# Designing a minibinder for non-histone chromosomal protein 6

The target is non-histone chromosomal protein 6 from Schizosaccharomyces.

Target sequence: MPRAAKSSRKKDPNTPKRNMSAFMFFSIENREKMKTDNPDATFGQLGSLLGKRWKELTSTEREPYEEKARQDKERYERERKEYDTKLANGEKTGKASAPAAAAAAKEE

Starting binder: NEAEMKLAELQEEFSEIMDKLDKLAEDADDEAMNVILVVEIAFFIAEETGNEELMEKLVEKARSLLAEIAKKRAAQ

Structure prediction before any mutation:
């Protein structure tokens, strides 16, 4: 593809956000409770405590967070596929090929 | 161009590393779990703010962490 197409994709805010892990979902939901239970804990100590708690959970207790992570991964994969498809199609609407079009017009 | 492909590669590589780290959680001590959490949080912030340079550094950190844990496991 021509160089012009590459410059038109810089700083694209529509790039899908990466999916969150099950541990990340757990950490978000439980961070404030952990801080309340451990008011003297530093930021790093809270992270270690959340990690320890996560490893202590039973498979049943982890299941809601693993389900959220699986659904978020499916969301990310779907959005990524749609984004990549739009990149393949969307560059057609621009006049970015004007320099190449001028050259192509001569090849007749 | 290569910067745009690098961004996509960074996002995909980070995702793969985090998936592997999640599977190795039982082999990670509490300090390593904290570092994993911090790195994941920082990466989302870097994505939101468009800080590509920080994203690259965080992928490097995640890769190093994965290698360190995997090396400990293999040495057992």
């Amino acid at each position: 593809m021509p160089r012009a197409a590459k410059s038109s994709r810089k700083k694209d805010p529509n790039t899908p956000k990466r999916n969150m892990s099950a541990f990340m979902f757990f950490s978000i939901e439980n961070r404030e409770k952990m801080k309340t239970d451990n008011p003297d804990a530093t930021f790093g100590q809270l992270g270690s405590l959340l990690g320890k708690r996560w490893k202590e959970l039973t498979s049943t207790e982890r299941e809601p967070y693993e389900e959220k992570a699986r659904q978020d991964k499916e969301r990310y994969e779907r959005e990524r596929k749609e984004y990549d498809t739009k990149l393949a199609n969307g560059e057609k609407t621009g006049k970015a090929s004007a320099p190449a079009a001028a050259a192509a017009a001569k090849e007749e | 161009n290569e910067a745009e492909m690098k961004l996509a590669e960074l996002q995909e590589e980070f995702s793969e590393i985090m998936d592997k780290l999640d599977k190795l959680a039982e082999d990670a001590d509490d300090e390593a779990m904290n570092v994993i959490l911090v790195v994941e949080i920082a990466f989302f912030i870097a994505e939101e703010t468009g800080n590509e340079e920080l994203m690259e550094k965080l992928v490097e950190k995640a890769r190093s962490l994965l290698a360190e844990i995997a090396k400990k496991r293999a040495a057992q």

All structures and binding outcomes here are predictions from modelled interfaces, not measurements.

## Round 1

Does the binder gain or lose affinity with glutamate 4 to alanine and aspartate 30 to proline?

Prediction: It loses affinity, so the starting design remains the running best.

Glu4 formed a salt bridge with target Arg9, while Asp30 paired with target Lys55 and rested against Ser48. Neither replacement is charged, but the variant cannot be placed reliably, and either edit could be responsible.

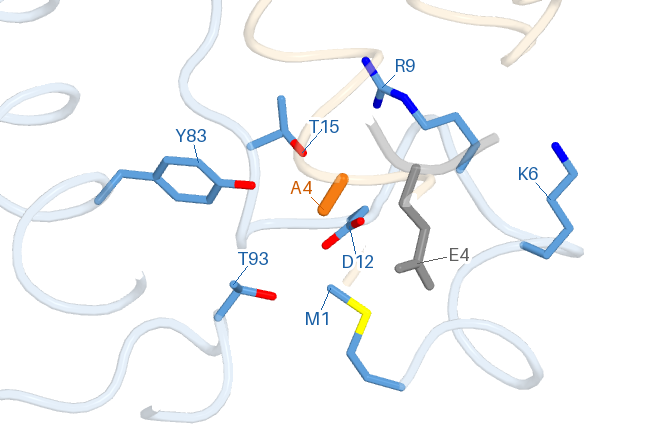
Glutamate 4 to alanine near target Lys6 and Arg9, with the old side chain gray, the new one orange and target residues blue. Throughout, dashed lines are the polar contacts of just the one model drawn; the description keeps to bonds found in a majority of the models.

## Round 2

Are glutamine 11 to lysine and valine 38 to tyrosine, together, affinity-enhancing, affinity-reducing or affinity-neutral?

Prediction: Affinity-reducing. Both are dropped.

Gln11 grazed a target patch including Arg18 and Arg80, and Val38 brushed target Phe43. The variant's position is uncertain. Lysine may be repelled by the arginines, or tyrosine may be too bulky.

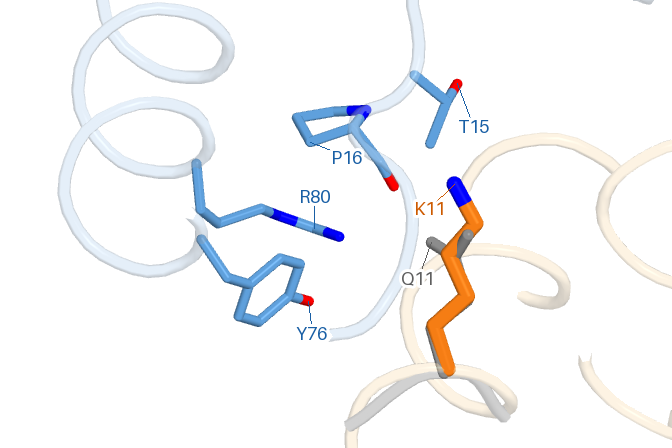
Glutamine 11 to lysine, overlaid on the earlier pose, with target Pro16, Tyr76 and Arg80.

## Round 3

What impact do glutamate 4 to serine and glutamate 16 to lysine have on binding strength?

Prediction: It increases. Both edits enter the running best.

Ser4 gives up the salt bridge to target Arg9, and neither new residue touches the target consistently. The contacts do not explain the gain, though that bridge appears dispensable.

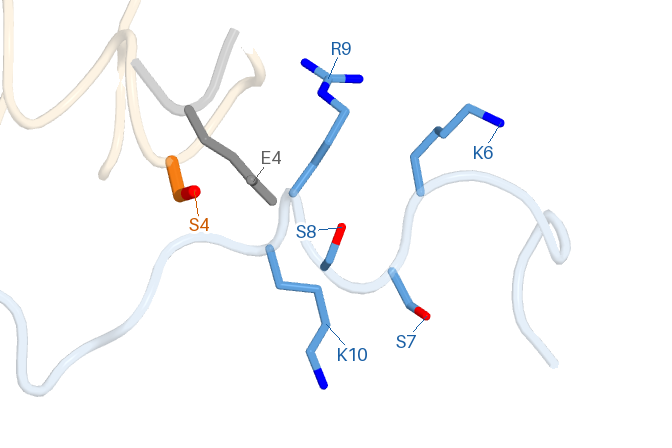
Glutamate 4 to serine, with target Lys6, Arg9 and Lys10.

## Round 4

Is the variant with glutamine 11 to tyrosine and aspartate 19 to glutamate a downgrade from the running best?

Prediction: Yes, a large downgrade. Neither edit is kept.

In the running best, Gln11 hydrogen-bonds to target Arg80 and the Pro16 backbone, and Asp19 pairs with target Lys73. No dependable arrangement emerges for the variant. A rigid ring or a longer acid could each upset this polar geometry.

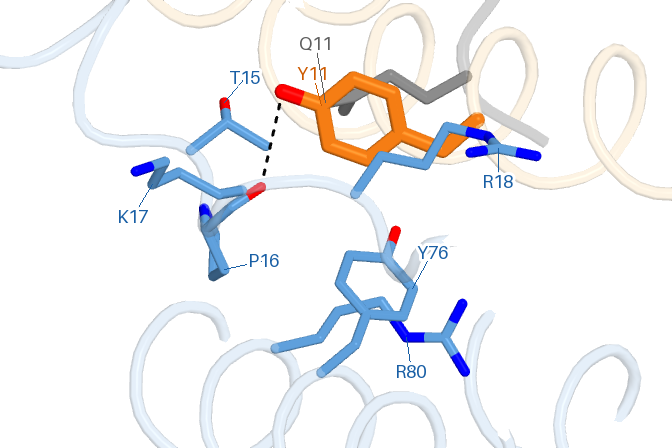
Glutamine 11 to tyrosine, with target Pro16, Tyr76 and Arg80.

## Round 5

Does aspartate 29 to leucine make the binder hold the target more strongly?

Prediction: No, it appears to bind far more weakly and is discarded.

Asp29, in the loop between the first two helices, only skimmed target Lys55, yet with leucine the binder's placement becomes doubtful. Aspartate may stabilise the turn or supply useful negative charge.

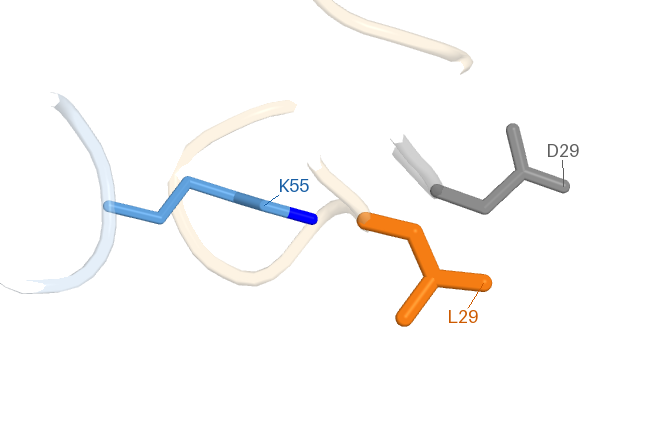
Aspartate 29 to leucine, superimposed on the earlier pose, with target Lys55.

## Round 6

How is binding affected by phenylalanine 14 to isoleucine?

Prediction: Very negatively. Phe14 stays.

Phe14, in helix 1, lay against target Arg18, and the variant finds no convincing binding mode. A flat aromatic ring suits arginine's planar, charged group, which branched isoleucine probably cannot cover as well.

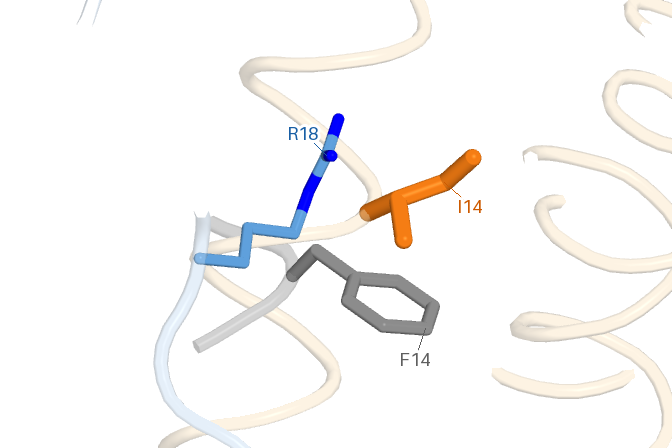
Phenylalanine 14 to isoleucine, with target Arg18.

## Round 7

Is affinity gained or lost with leucine 7 to alanine and glutamate 31 to lysine?

Prediction: Much is lost. Both are dropped.

Leu7 lightly touched target Thr15, and Glu31 grazed target Ser48. Such marginal contacts hardly explain why the modelled complex becomes unreliable. Poorer helix packing or added positive charge against a basic target could contribute.

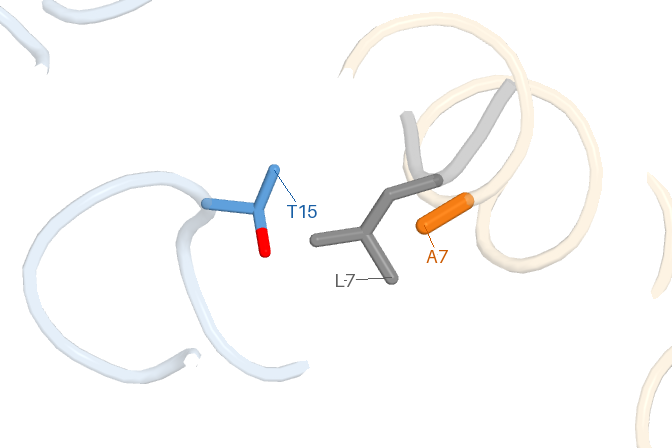
Leucine 7 to alanine, with target Thr15.

## Round 8

Is alanine 25 to methionine affinity-enhancing, affinity-reducing or affinity-neutral?

Prediction: Strongly affinity-enhancing. Met25 joins the running best.

Ala25, in helix 1, scarcely reached target Lys55. Methionine extends to target Phe23, which binder Met33 and Leu37 already contacted in the starting design. Its long, flexible side chain probably fills out this hydrophobic cluster.

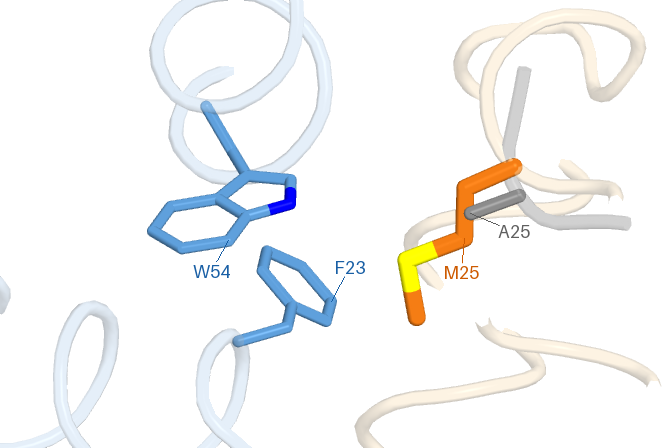
Alanine 25 to methionine, with target Phe23 and Trp54.

## Round 9

What does glutamate 47 to aspartate do to binding strength?

Prediction: It decreases sharply. Glu47 stays.

Glu47, in helix 2, lay along target Lys17 and hydrogen-bonded to the Arg18 backbone. Aspartate only brushes target Lys11 and Arg18. Elsewhere, binder Gln11 gains contact with target Arg18, while binder Asp30 loses its bridge to Lys55. Charge is unchanged, so reach probably matters.

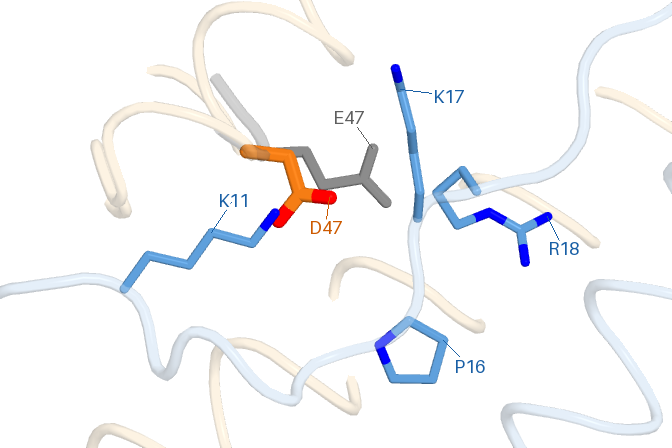
Glutamate 47 to aspartate, with target Lys11, Lys17 and Arg18.

## Round 10

Should glutamate 26 to alanine with leucine 37 to histidine be considered a downgrade?

Prediction: Yes, a severe one. Neither edit is kept.

Glu26 paired with target Arg62, and Leu37 nestled against target Phe23 and Ser27. The variant cannot be docked with confidence. Removing a salt bridge and putting a polar ring into a hydrophobic cluster are both plausible costs.

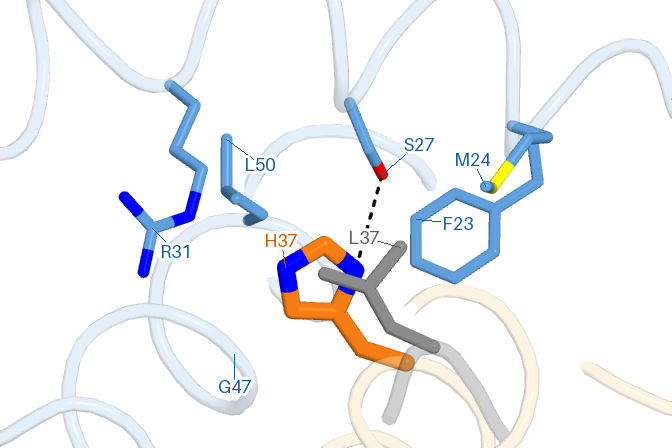
Leucine 37 to histidine, with target Phe23, Met24 and Ser27.

## Round 11

Does the glutamate 40 to phenylalanine variant bind more strongly?

Prediction: No, it appears to bind much more weakly and is discarded.

Glu40, in helix 2, formed a salt bridge with target Arg18, hydrogen-bonded to Ser21's side chain and backbone, and touched Met24. Phenylalanine cannot make those polar bonds, which may be why its placement is unresolved.

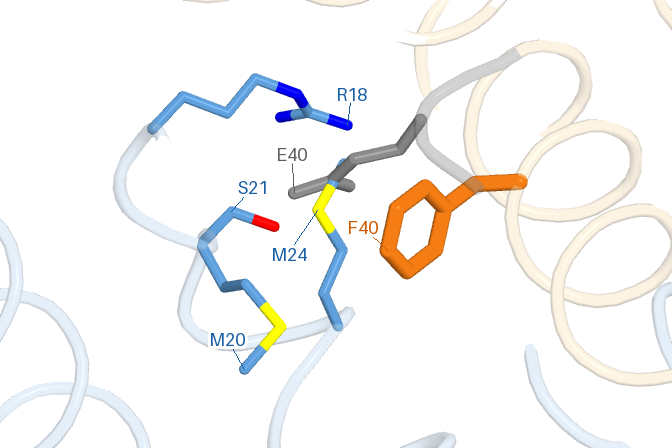
Glutamate 40 to phenylalanine, with target Arg18, Ser21 and Met24.

## Round 12

How is binding affected by methionine 25 to isoleucine and glutamate 26 to serine?

Prediction: Negatively. Both are dropped.

Ile25 loses methionine's contact with target Phe23 and merely grazes Trp54. Ser26 gives up the salt bridge to target Arg62 with nothing lasting in its place. Either loss could account for the decline.

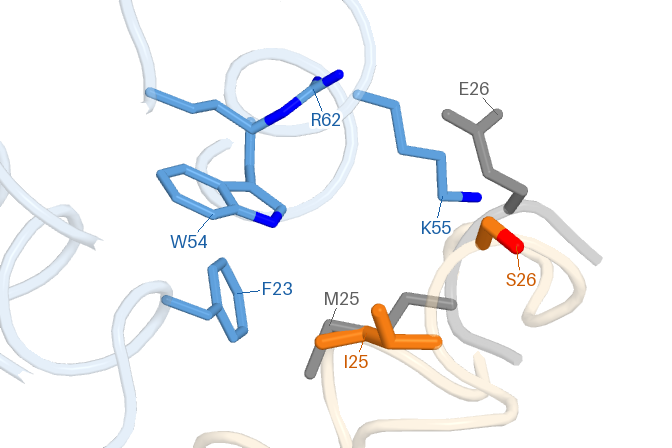
Methionine 25 to isoleucine and glutamate 26 to serine, with target Phe23, Trp54 and Arg62.

## Round 13

Do glutamate 31 to leucine and glutamate 48 to glutamine raise or lower affinity?

Prediction: They lower it greatly. Neither is kept.

Leu31 loses a faint contact with target Ser48, and Gln48 reduces a salt bridge with target Lys17 to a light touch. Binder Glu12 gains a bridge to target Arg80, but the bonds from binder Gln11 to Arg80 and binder Asp30 to Lys55 disappear. The cost may lie in this wider rearrangement.

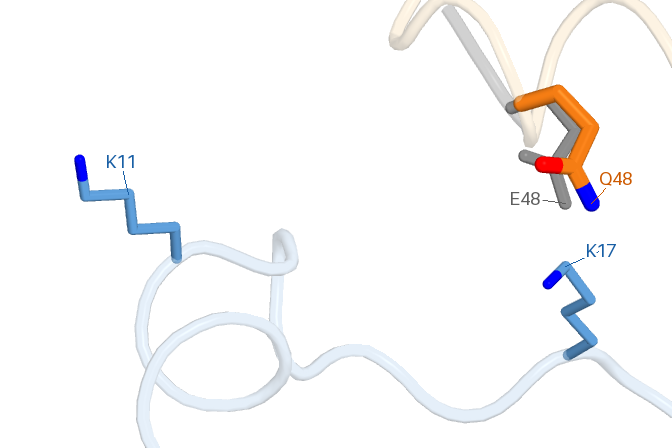
Glutamate 48 to glutamine, with target Lys11 and Lys17.

## Round 14

Is serine 15 to asparagine with asparagine 51 to aspartate affinity-enhancing, affinity-reducing or affinity-neutral?

Prediction: Affinity-enhancing. Both edits enter the running best.

Ser15 hydrogen-bonded to target Arg18. Asparagine's larger amide keeps that bond, leans against Arg18 and adds a bond to target Asn19. Binder loop position 51 has no persistent target contact either way. The extra bonding is a plausible cause, although Asp51's charge could also help.

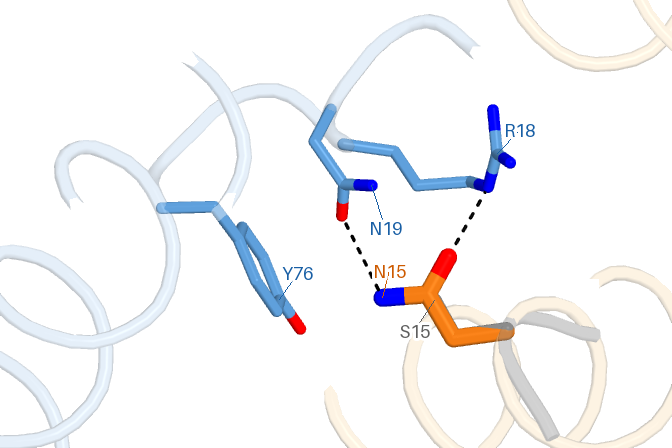
Serine 15 to asparagine, with target Arg18, Asn19 and Tyr76.

## Round 15

What impact do alanine 28 to leucine and leucine 37 to phenylalanine have on binding strength?

Prediction: It falls steeply. Both are dropped.

Leu28 preserves the loop's backbone hydrogen bond to target Lys55. Phe37 keeps target Phe23 and Ser27 and adds Phe43, Gly47 and Leu50, while binder Ile36 and Val38 also gain contacts. However, binder Met25 shifts from target Phe23 to Trp54, binder Asp30 leaves Lys52, and binder Glu40 loses the Ser21 backbone. Extra bulk may displace better interactions.

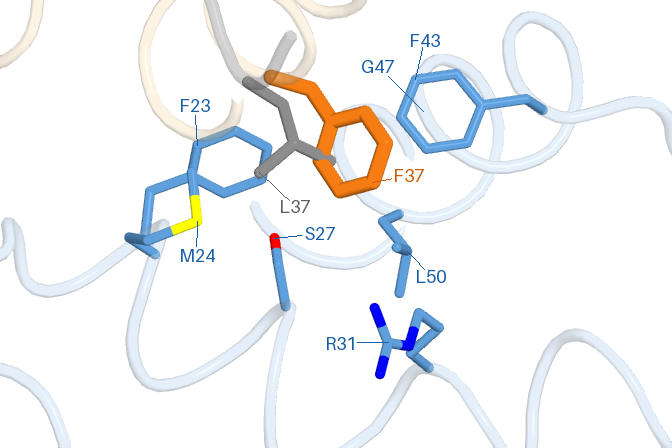
Leucine 37 to phenylalanine, with target Phe23, Phe43 and Leu50.

## Round 16

With Asn15 and Asp51 now present, is glutamate 47 to aspartate a downgrade?

Prediction: Yes, a large one. Glu47 stays.

Glutamate's packing against target Lys17 and Arg18 fades to glancing contact, and its bond to the Arg18 backbone disappears. Binder Ile41 also leaves target Met24. Aspartate again seems too short.

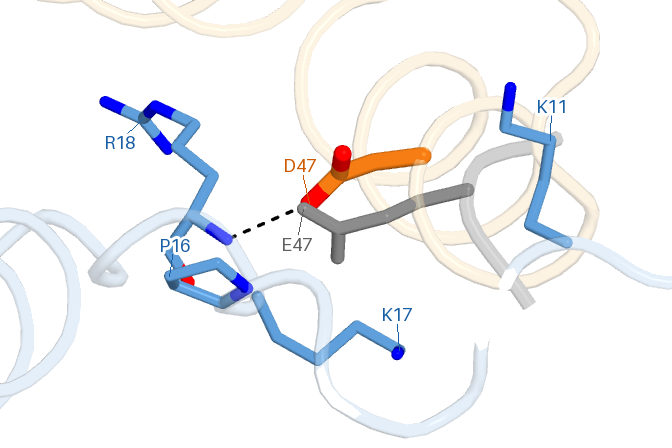
Glutamate 47 to aspartate, with target Pro16, Lys17 and Arg18.

## Round 17

Do leucine 7 to arginine and glutamate 47 to glutamine make the binder bind more strongly?

Prediction: No, it appears to bind far more weakly. Neither edit is kept.

Leu7 rested on target Thr15, and Glu47 held target Lys17 and Arg18. The variant's orientation is uncertain. Glutamine preserves length, but both edits make the binder more positive near a basic stretch of the target, possibly to its cost.

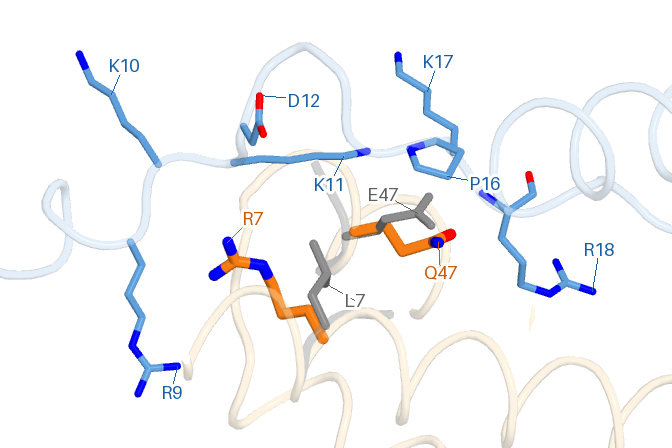
Glutamate 47 to glutamine and leucine 7 to arginine, overlaid on the earlier pose, with target Arg9, Lys17 and Arg18.

## Round 18

How is binding affected by phenylalanine 44 to asparagine and glutamate 48 to serine?

Prediction: Positively. Both edits enter the running best.

Phe44 pressed against target Arg18, Met20 and Met24, which Asn44 only brushes. Ser48 gives up the salt bridge to target Lys17. Meanwhile, binder Glu40 gains packing against target Arg18. Reduced crowding might let it settle closer, but the contacts explain this gain only partly.

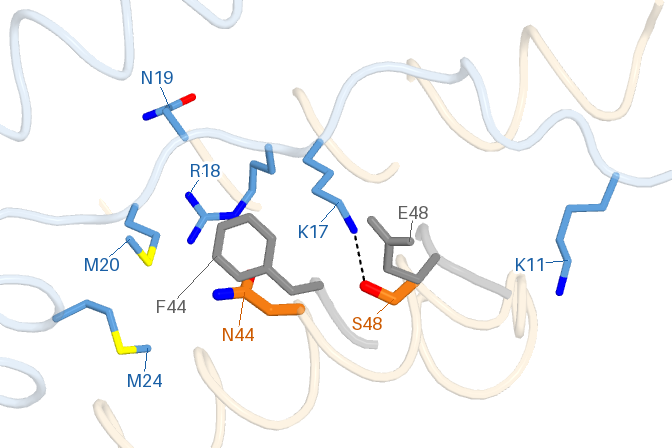
Phenylalanine 44 to asparagine and glutamate 48 to serine, with target Lys17, Arg18, Met20 and Met24.

## Round 19

Is affinity gained or lost with methionine 25 to valine and glutamate 40 to aspartate?

Prediction: Much is lost. Both are dropped.

Val25 contacts target Lys55 instead of Phe23. Asp40 retains the salt bridge to target Arg18 and contact with Met24, but loses both Ser21 bonds and its packing on Arg18. New contacts from binder Ala3 to target Arg9 and binder Asn44 to Arg18 seem not to compensate. Both replacements may lack reach.

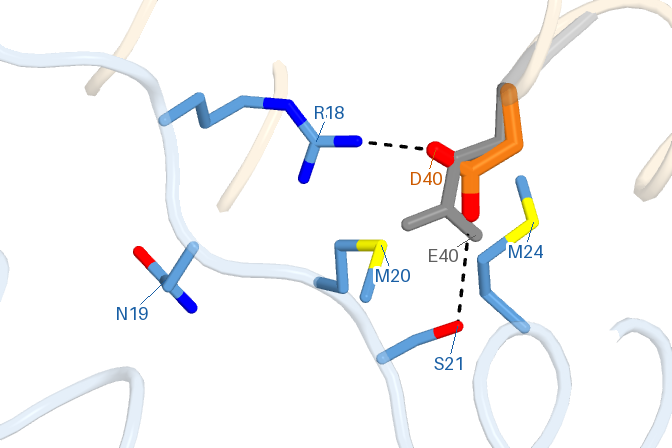
Glutamate 40 to aspartate, with target Arg18, Ser21 and Met24.

## The overall best

The round 18 design is the overall best, with a confidently modelled interface and much stronger predicted binding than the start. It carries Ser4, Asn15, Lys16, Met25, Asn44, Ser48 and Asp51.

Final binder: NEASMKLAELQEEFNKIMDKLDKLMEDADDEAMNVILVVEIAFNIAESTGDEELMEKLVEKARSLLAEIAKKRAAQ

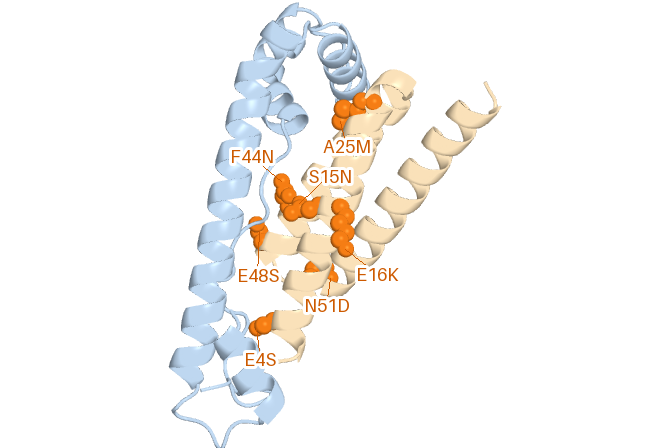
The final complex, with the target pale blue, the binder pale orange and the changed side chains as orange spheres.

## What this target wants

The predictions favor flexible hydrophobic side chains around target Phe23 and Met24, supplied by binder Met25, Met33, Leu37 and Ile41. Met25 is the only gain traced to a single edit. Variants with shorter, branched residues at 25 or rings at 37 fare worse, though each carries a second edit.

Around target Arg18, they favor aromatic Phe14, the amide of Asn15, and full-length glutamates at binder positions 40 and 47, which reach the target's backbone. Nearby binder positions 44 and 48 accept smaller polar residues.

Elsewhere, they favor keeping binder Gln11 for hydrogen bonds to target Pro16, Tyr76 and Arg80, and binder Asp19, Glu26 and Asp30 opposite target Lys73, Arg62 and Lys55, although none is tested alone.

Finally, the predictions favor avoiding a shortened acid at binder position 47, hydrophobic replacements for Asp29 or Glu40, and bulk that adds contacts while displacing established ones.